Designing a minibinder against a copper-binding protein

How does a small helical protein grip a surface of strands and loops, where greasy methionines lie among charged side chains and exposed backbone? Covering nonpolar atoms is favorable, but every polar group stripped of water needs a new partner. Our target, a copper-binding protein, poses this problem to an 80-residue minibinder.

Target sequence: MNLKIATALVLSLSTAGIARAEITVSEAYARAAMPSAPTGAIYMVLHNDGPEDDRLLAAESEIAAKTMLHGSSESAGGVMKMTGHAQGVVIPAGGSHAFAQGGDHVMLMGLTRSLEQGATVSLVLTFEQAGEMRLEVPVDLER

Starting binder: MPYTEEEAERRIRELRRRLERIRRRNPDAEELEFFYYSFSDGDDELARRFARSLKERYRSNEDIRDLVDEFEELQRRLRR

Predicted structure:
Amino acid sequence: MNLKIATALVLSLSTAGIARAEITVSEAYARAAMPSAPTGAIYMVLHNDGPEDDRLLAAESEIAAKTMLHGSSESAGGVMKMTGHAQGVVIPAGGSHAFAQGGDHVMLMGLTRSLEQGATVSLVLTFEQAGEMRLEVPVDLER
Amino acid sequence: MPYTEEEAERRIRELRRRLERIRRRNPDAEELEFFYYSFSDGDDELARRFARSLKERYRSNEDIRDLVDEFEELQRRLRR
């Protein structure tokens, strides 16, 4: 009797002891002005179901010579800028972070093929805690 | 008549080259680059915000105004 109770407590502690940041992705899509546009962007929502903050450090894609994590900001005097997230993007514990049109995005530069409606784009995300995640992102020029 | 994809691509390159010439004459107009990238990415809302800012800050600069207007016309035609 008591040993079975102690075994159950050990299993509970073991599962709790392996808790880590867990990132899921929703609403991912790639977009450009047209299929043969010079650049494109990926939008998505990152969800962190883990107990600690995580940080998106980098994004990469085989179809782009260069990728960047970008956002927009407005400085004093109303001057708008597009700036890189050099320190990465925090995804709060138990929360989410959106990359959405008008805001943060993954910019794809030096595209090696066109972004055709309905095709997919390979994306590798690197998180500080969760590590690497590979996605296949649909192109949706109508979104 | 809507653009073929090749015609639109050539138009984008033409407007990009014009943007580069304007930037050399207006080195403080970095916002033109951000507008261009927003347009190329297909981020219509962000492109609209940059276009509005450019038109306000450079109201008397015909070259900048005309360039932004031509990109906005291309954007509208691409959405048809």

All structures and outcomes here are computed predictions, unverified by measurement. Mutations are always in the binder, and each variant is compared with its parent, the best design so far.

Does S38A+D41M bind more strongly than the starting design? Prediction: yes, and it becomes the parent. In helix 2, binder Asp41 hydrogen-bonds to target Ala32, Thr39 and Gly40. Met41 gives up those bonds, keeps the packing against target Gly40, Ala41 and Met107, and adds His105. Binder position 38 only grazes target Met82 either way. A long nonpolar chain probably suits the site at 41, though the two mutations share the credit.

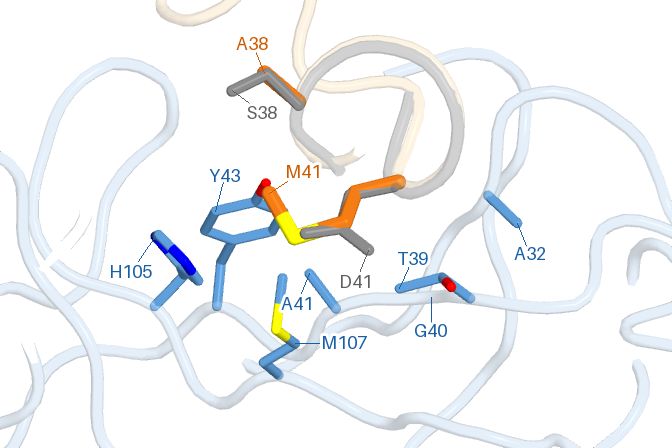
D41M and S38A, with old side chains gray, new ones orange, and target residues including Gly40, His105 and Met107 blue. These views use one predicted model apiece and draw its polar contacts as dashes; the discussion ignores those that don't recur across predictions.

Is S40H+F50D tolerated without loss of affinity? Prediction: no, much affinity is lost. Binder His40 keeps the backbone bond to target Ala33 and reaches Pro38. In helix 3, however, Phe50 lies against target Met80, Lys81 and Met82, whereas Asp50 scarcely reaches Met80. A small charged group is plausibly a poor partner for methionines.

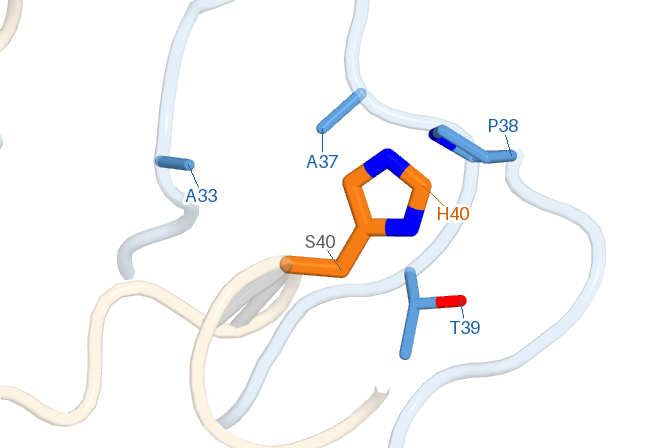
S40H with target Ala33, Pro38 and Thr39.

How does E31I+R49E alter recognition of the target? Prediction: recognition worsens greatly. The parent's Glu31 and Arg49 both rest on target Met80, and Arg49 hydrogen-bonds to the target's Gly102 backbone. The variant cannot be placed reliably, so no new contacts explain the loss.

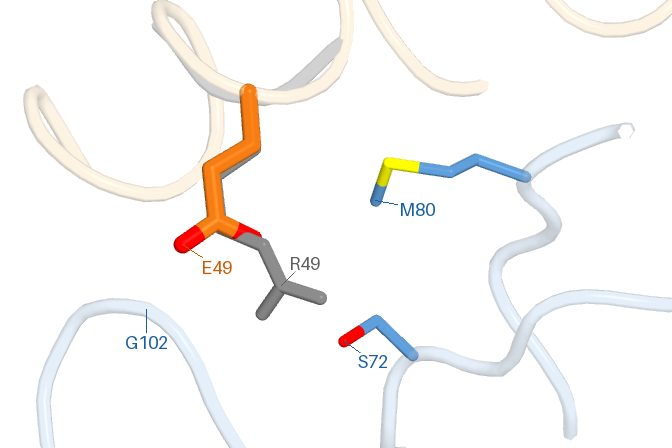
R49E laid onto the parent's pose, with target Ser72, Met80 and Gly102.

Is binding enhanced by Y37F+F50W? Prediction: no, it is diminished. Without its hydroxyl, binder residue 37 in helix 2 keeps target Met107 and Met109 but loses Thr39 and Met82. Trp50 retains the partners of Phe50, while other binder contacts with target Val79, Met80 and Lys81 disappear. Perhaps the larger ring displaces its neighbors.

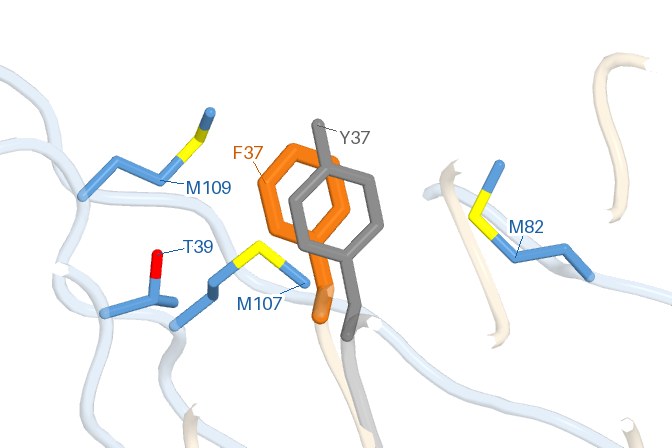
Y37F with target Thr39, Met82, Met107 and Met109.

Does A8E+L78K bring about stronger binding? Prediction: no, binding weakens. Ala8 in binder helix 1 sits against target Met34, but Glu8 finds no lasting partner. In helix 4, Lys78 turns a glancing contact with target Ala33 into a hydrogen bond to its backbone, apparently too little compensation.

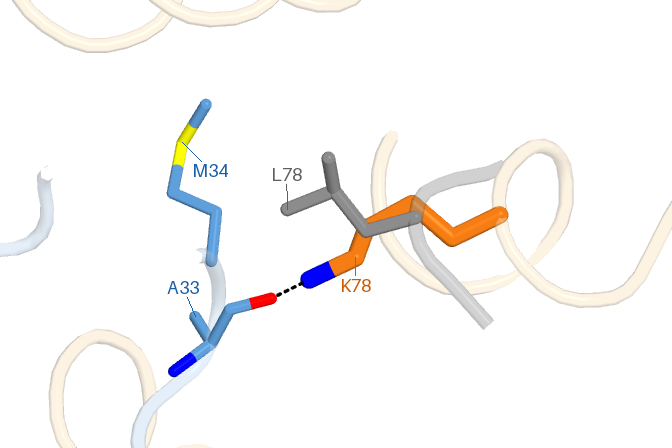
L78K with target Ala33 and Met34.

Can the binder take D43Y+S53G without losing affinity? Prediction: no, affinity falls steeply. The parent's loop residue Asp43 hydrogen-bonds to target Tyr43 and the Gly102 backbone, and its Ser53 touches target Met80. The variant's position is uncertain, so we can only suspect crowding by tyrosine or a loosening of helix 3 by glycine.

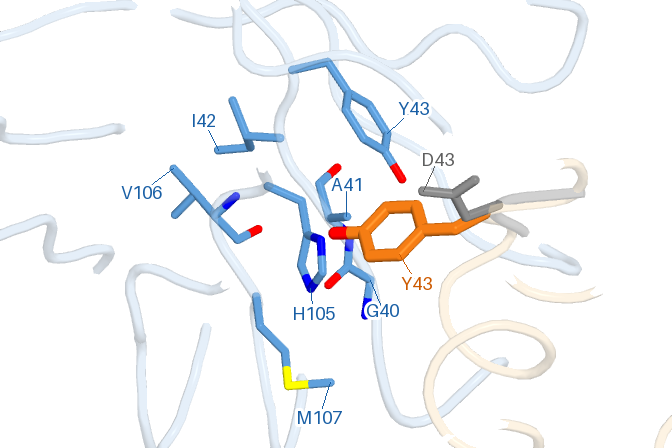
D43Y laid onto the parent's pose, with target Tyr43, His105 and Met107.

What does L46K+F50L do to recognition? Prediction: it becomes far poorer. In the parent's helix 3, Leu46 covers target Gly102 and Phe50 spans target Met80 to Met82. Adding a charge and removing a ring may spoil this nonpolar face, but no trustworthy complex emerges to show it.

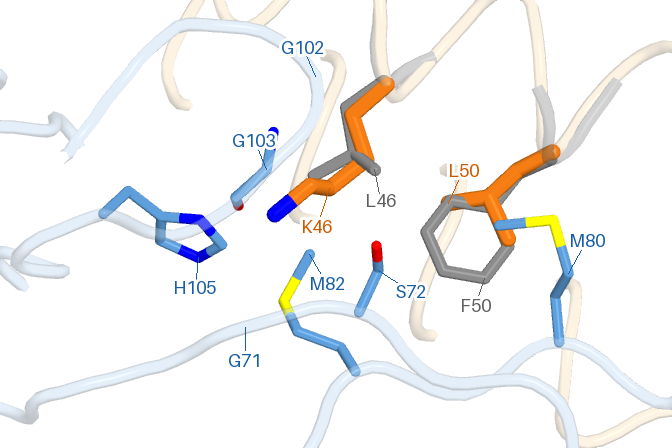
L46K+F50L laid onto the parent's pose, with target Met80, Met82 and Gly102.

Does D43I+R79Q enhance binding? Prediction: no, binding is greatly diminished. Binder Ile43 still touches target Tyr43 and Gln101 but cannot make aspartate's hydrogen bonds. Gln79, near the binder's end, removes a positive charge beside target Arg31 and makes no stable contact. Since easing that repulsion should help, the missing bonds are the likelier cause.

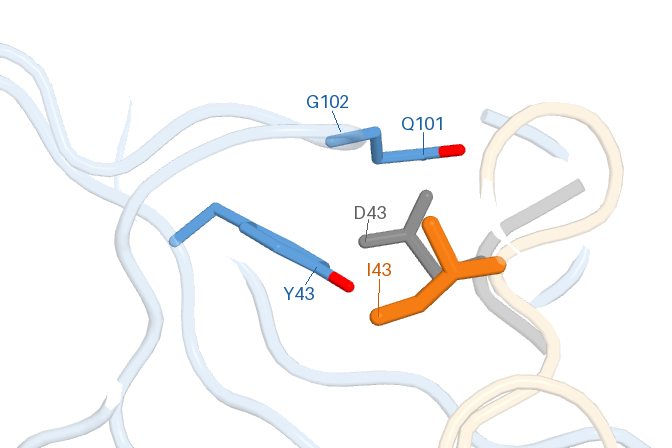
D43I with target Tyr43, Gln101 and Gly102.

Does M41T+F50Y bind more strongly than the parent? Prediction: no, far more weakly. Binder Tyr50 adds hydrogen bonds to target Ser72 and the backbone of Lys81 and Met82. The short Thr41, though, touches target Thr39 while losing His105 and Met107, and binder Asp43 loses its bond to target Tyr43. The new polar contacts seem unable to offset these losses.

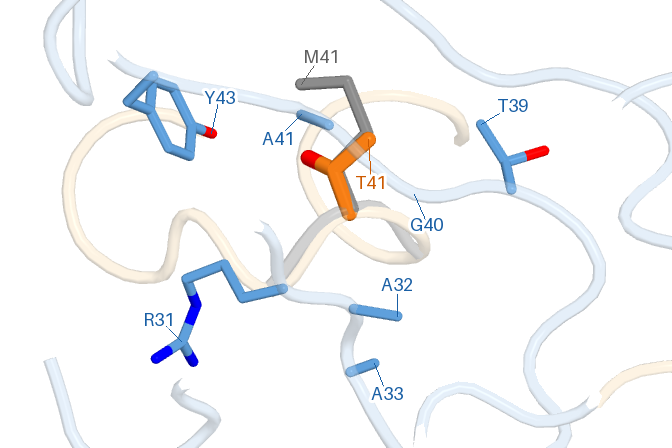
M41T with target Thr39, Gly40 and Ala41.

Is E5R+F34D tolerated without loss of affinity? Prediction: yes, affinity even improves, and this variant becomes the parent. In helix 1, Arg5 replaces a like-charge pairing with target Glu116 by a salt bridge, still touching target Met34 and Pro35. In helix 2, Asp34 gives up phenylalanine's contact with target Lys81 but stays against Met82 and hydrogen-bonds to its backbone. Either mutation, or both, could account for the gain.

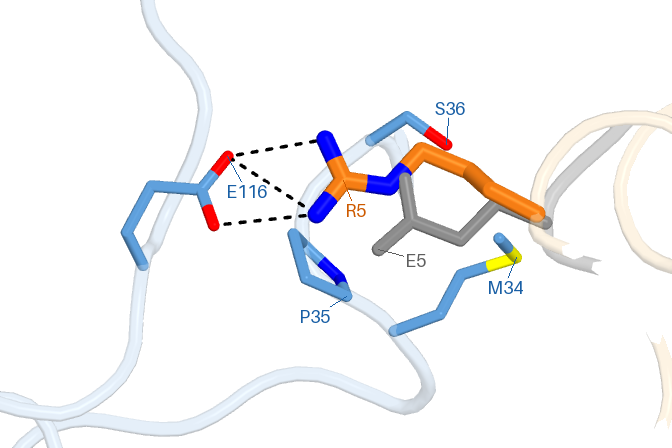
E5R with target Met34, Pro35 and Glu116.

How does E30R+L78V alter recognition? Prediction: it worsens. Binder Glu30 only brushes target Lys81, and Arg30 holds nothing steadily. Leu78 rests on target Ala33 in this parent, whereas the shorter Val78 merely skims Ala33 and Met34. Looser packing may be the cost.

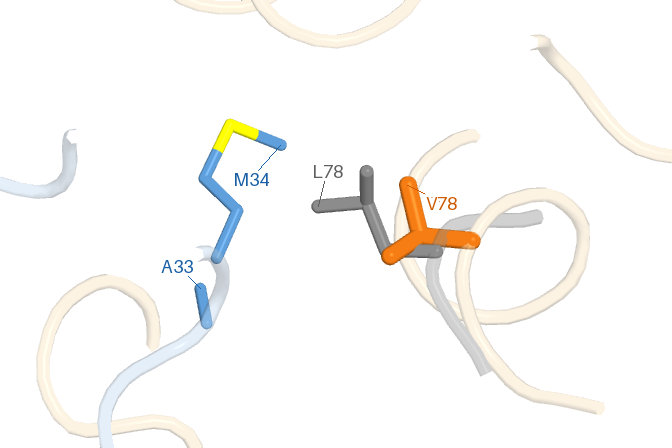
L78V with target Ala33 and Met34.

Is binding enhanced by E45D+S53R? Prediction: no, it is essentially unaltered, and the parent stays. In helix 3, Arg53 trades serine's hydrogen bond to the target's Gly78 backbone for a salt bridge with Glu74, keeping Met80. Shortening binder residue 45 draws it away from target Gln101 and Gly102. Gains and losses may cancel.

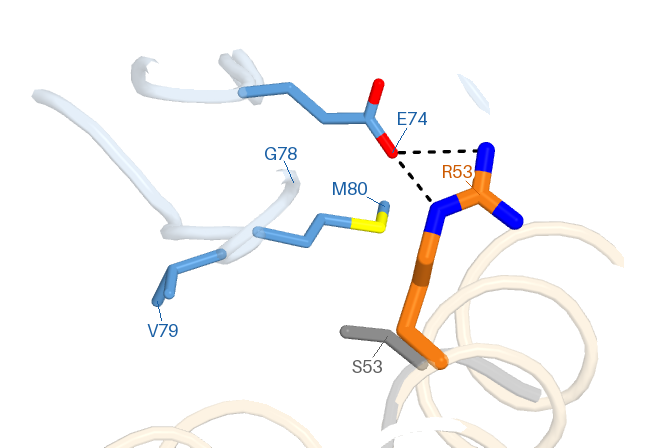
S53R with target Glu74, Gly78 and Met80.

Does R5L+M41S bring about stronger binding? Prediction: no, binding weakens sharply. Binder Leu5 keeps target Met34 but loses Pro35 and the Glu116 salt bridge. Ser41 reaches only target Thr39 and Gly40, abandoning Ala41, Met82, His105 and Met107. Both losses probably matter.

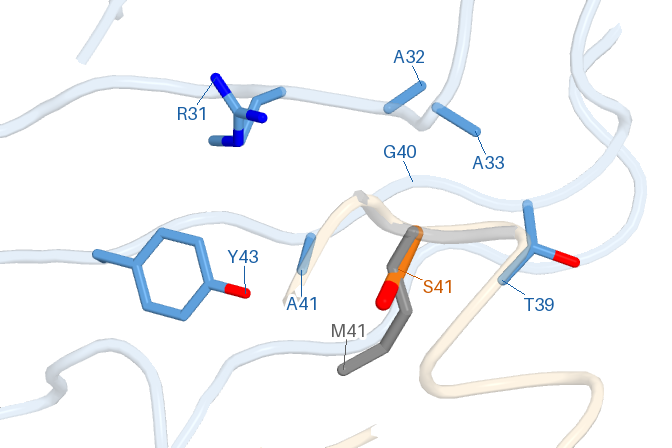
M41S with target Thr39, Gly40 and Ala41.

Is affinity preserved with I12M+G42D? Prediction: no, much of it is lost. Binder Met12 touches target Met34 as isoleucine does. In the loop, Asp42 keeps the backbone bond to target Arg31, adds a salt bridge to it, and packs against Arg31 through Ala33. Contacts elsewhere with target Ala33, Tyr43 and Gln101 slip, but hardly explain so large a drop. Perhaps this turn needs glycine's flexibility.

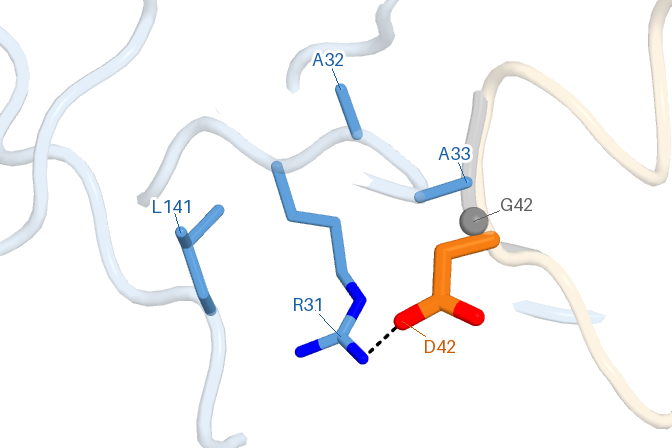
G42D with target Arg31, Ala32 and Ala33.

How does M41L+F50Y change recognition? Prediction: it worsens. Binder Leu41 retains most of methionine's partners, including target His105 and Met107, but swaps Met82 for Thr39. Tyr50 again bonds to target Ser72 and the Lys81 and Met82 backbone. The loss is milder than with M41T+F50Y, suggesting that nonpolar reach matters at 41, although the parents differ.

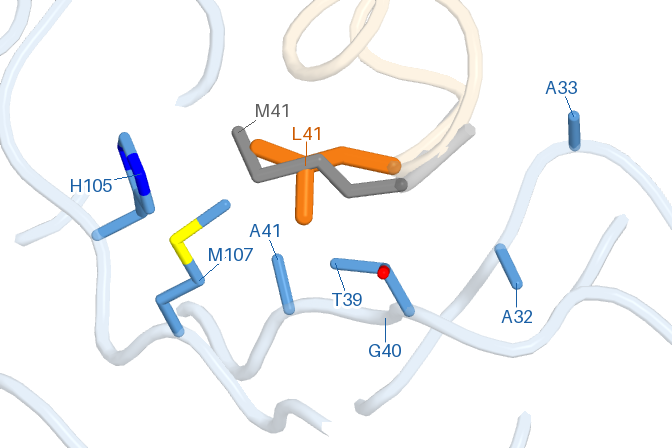
M41L with target Thr39, His105 and Met107.

Does D34E+F39D enhance binding? Prediction: no, it is greatly diminished. Binder Glu34 preserves the bond to the target's Met82 backbone and adds contact with Lys81. Nearby in helix 2, Asp39 all but loses phenylalanine's contact with target Ala33, and binder Tyr37 and Leu78 lose packing too. Replacing that ring with a charge may unsettle the helices, though neither mutation is tested alone.

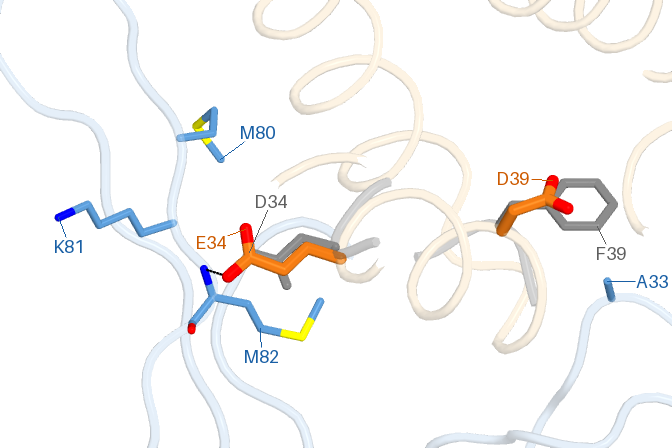
D34E+F39D with target Ala33, Lys81 and Met82.

Does Y36D+F50L bind more strongly than the parent? Prediction: no, binding weakens. Binder Tyr36 only grazes target Pro38, and Asp36 has no lasting contact. Leu50 keeps target Met80 and Met82 but loses Lys81, while the contacts of helix 1 rearrange. Leucine may cover this strand less well than phenylalanine.

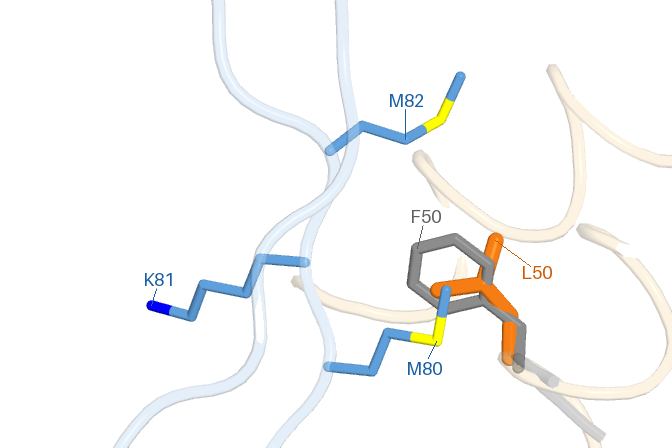
F50L with target Met80, Lys81 and Met82.

The best design overall is E5R+F34D+S38A+D41M, predicted to bind far better than the start, with a confidently modelled interface.

Final binder: MPYTREEAERRIRELRRRLERIRRRNPDAEELEDFYYAFSMGDDELARRFARSLKERYRSNEDIRDLVDEFEELQRRLRR

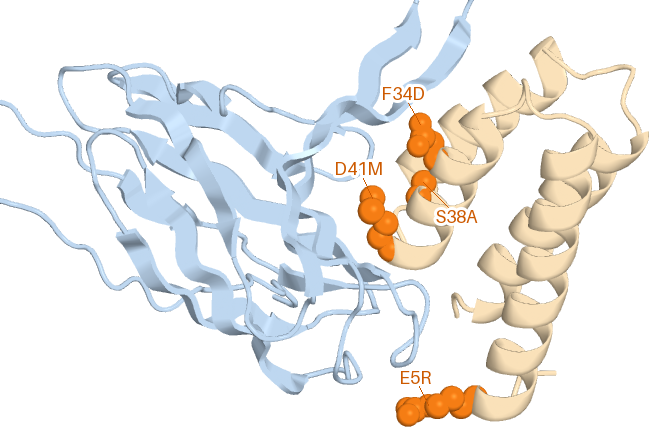
The final complex, with the target pale blue, the binder pale orange and side chains that differ from the start as orange spheres.

What, then, does this target want? The predictions favor a long nonpolar side chain at binder position 41, with methionine reaching target Met82, His105 and Met107. They favor keeping binder Tyr37 and Phe50 against the target's methionines, Phe39 and Leu78 against target Ala33, and Ala8 against target Met34. Polar groups do best with specific partners: binder Asp43 with target Tyr43 and Gly102, binder Arg5 with target Glu116, and binder Asp34 with the target's Met82 backbone.

Because the mutations come in pairs, each preference remains an inference. Still, the predictions argue against short polar residues at binder position 41, replacing Gly42 or Asp43, and putting charges where the binder packs with nonpolar side chains. An extra hydrogen bond or salt bridge offers no assurance of better predicted binding when the packing around it suffers.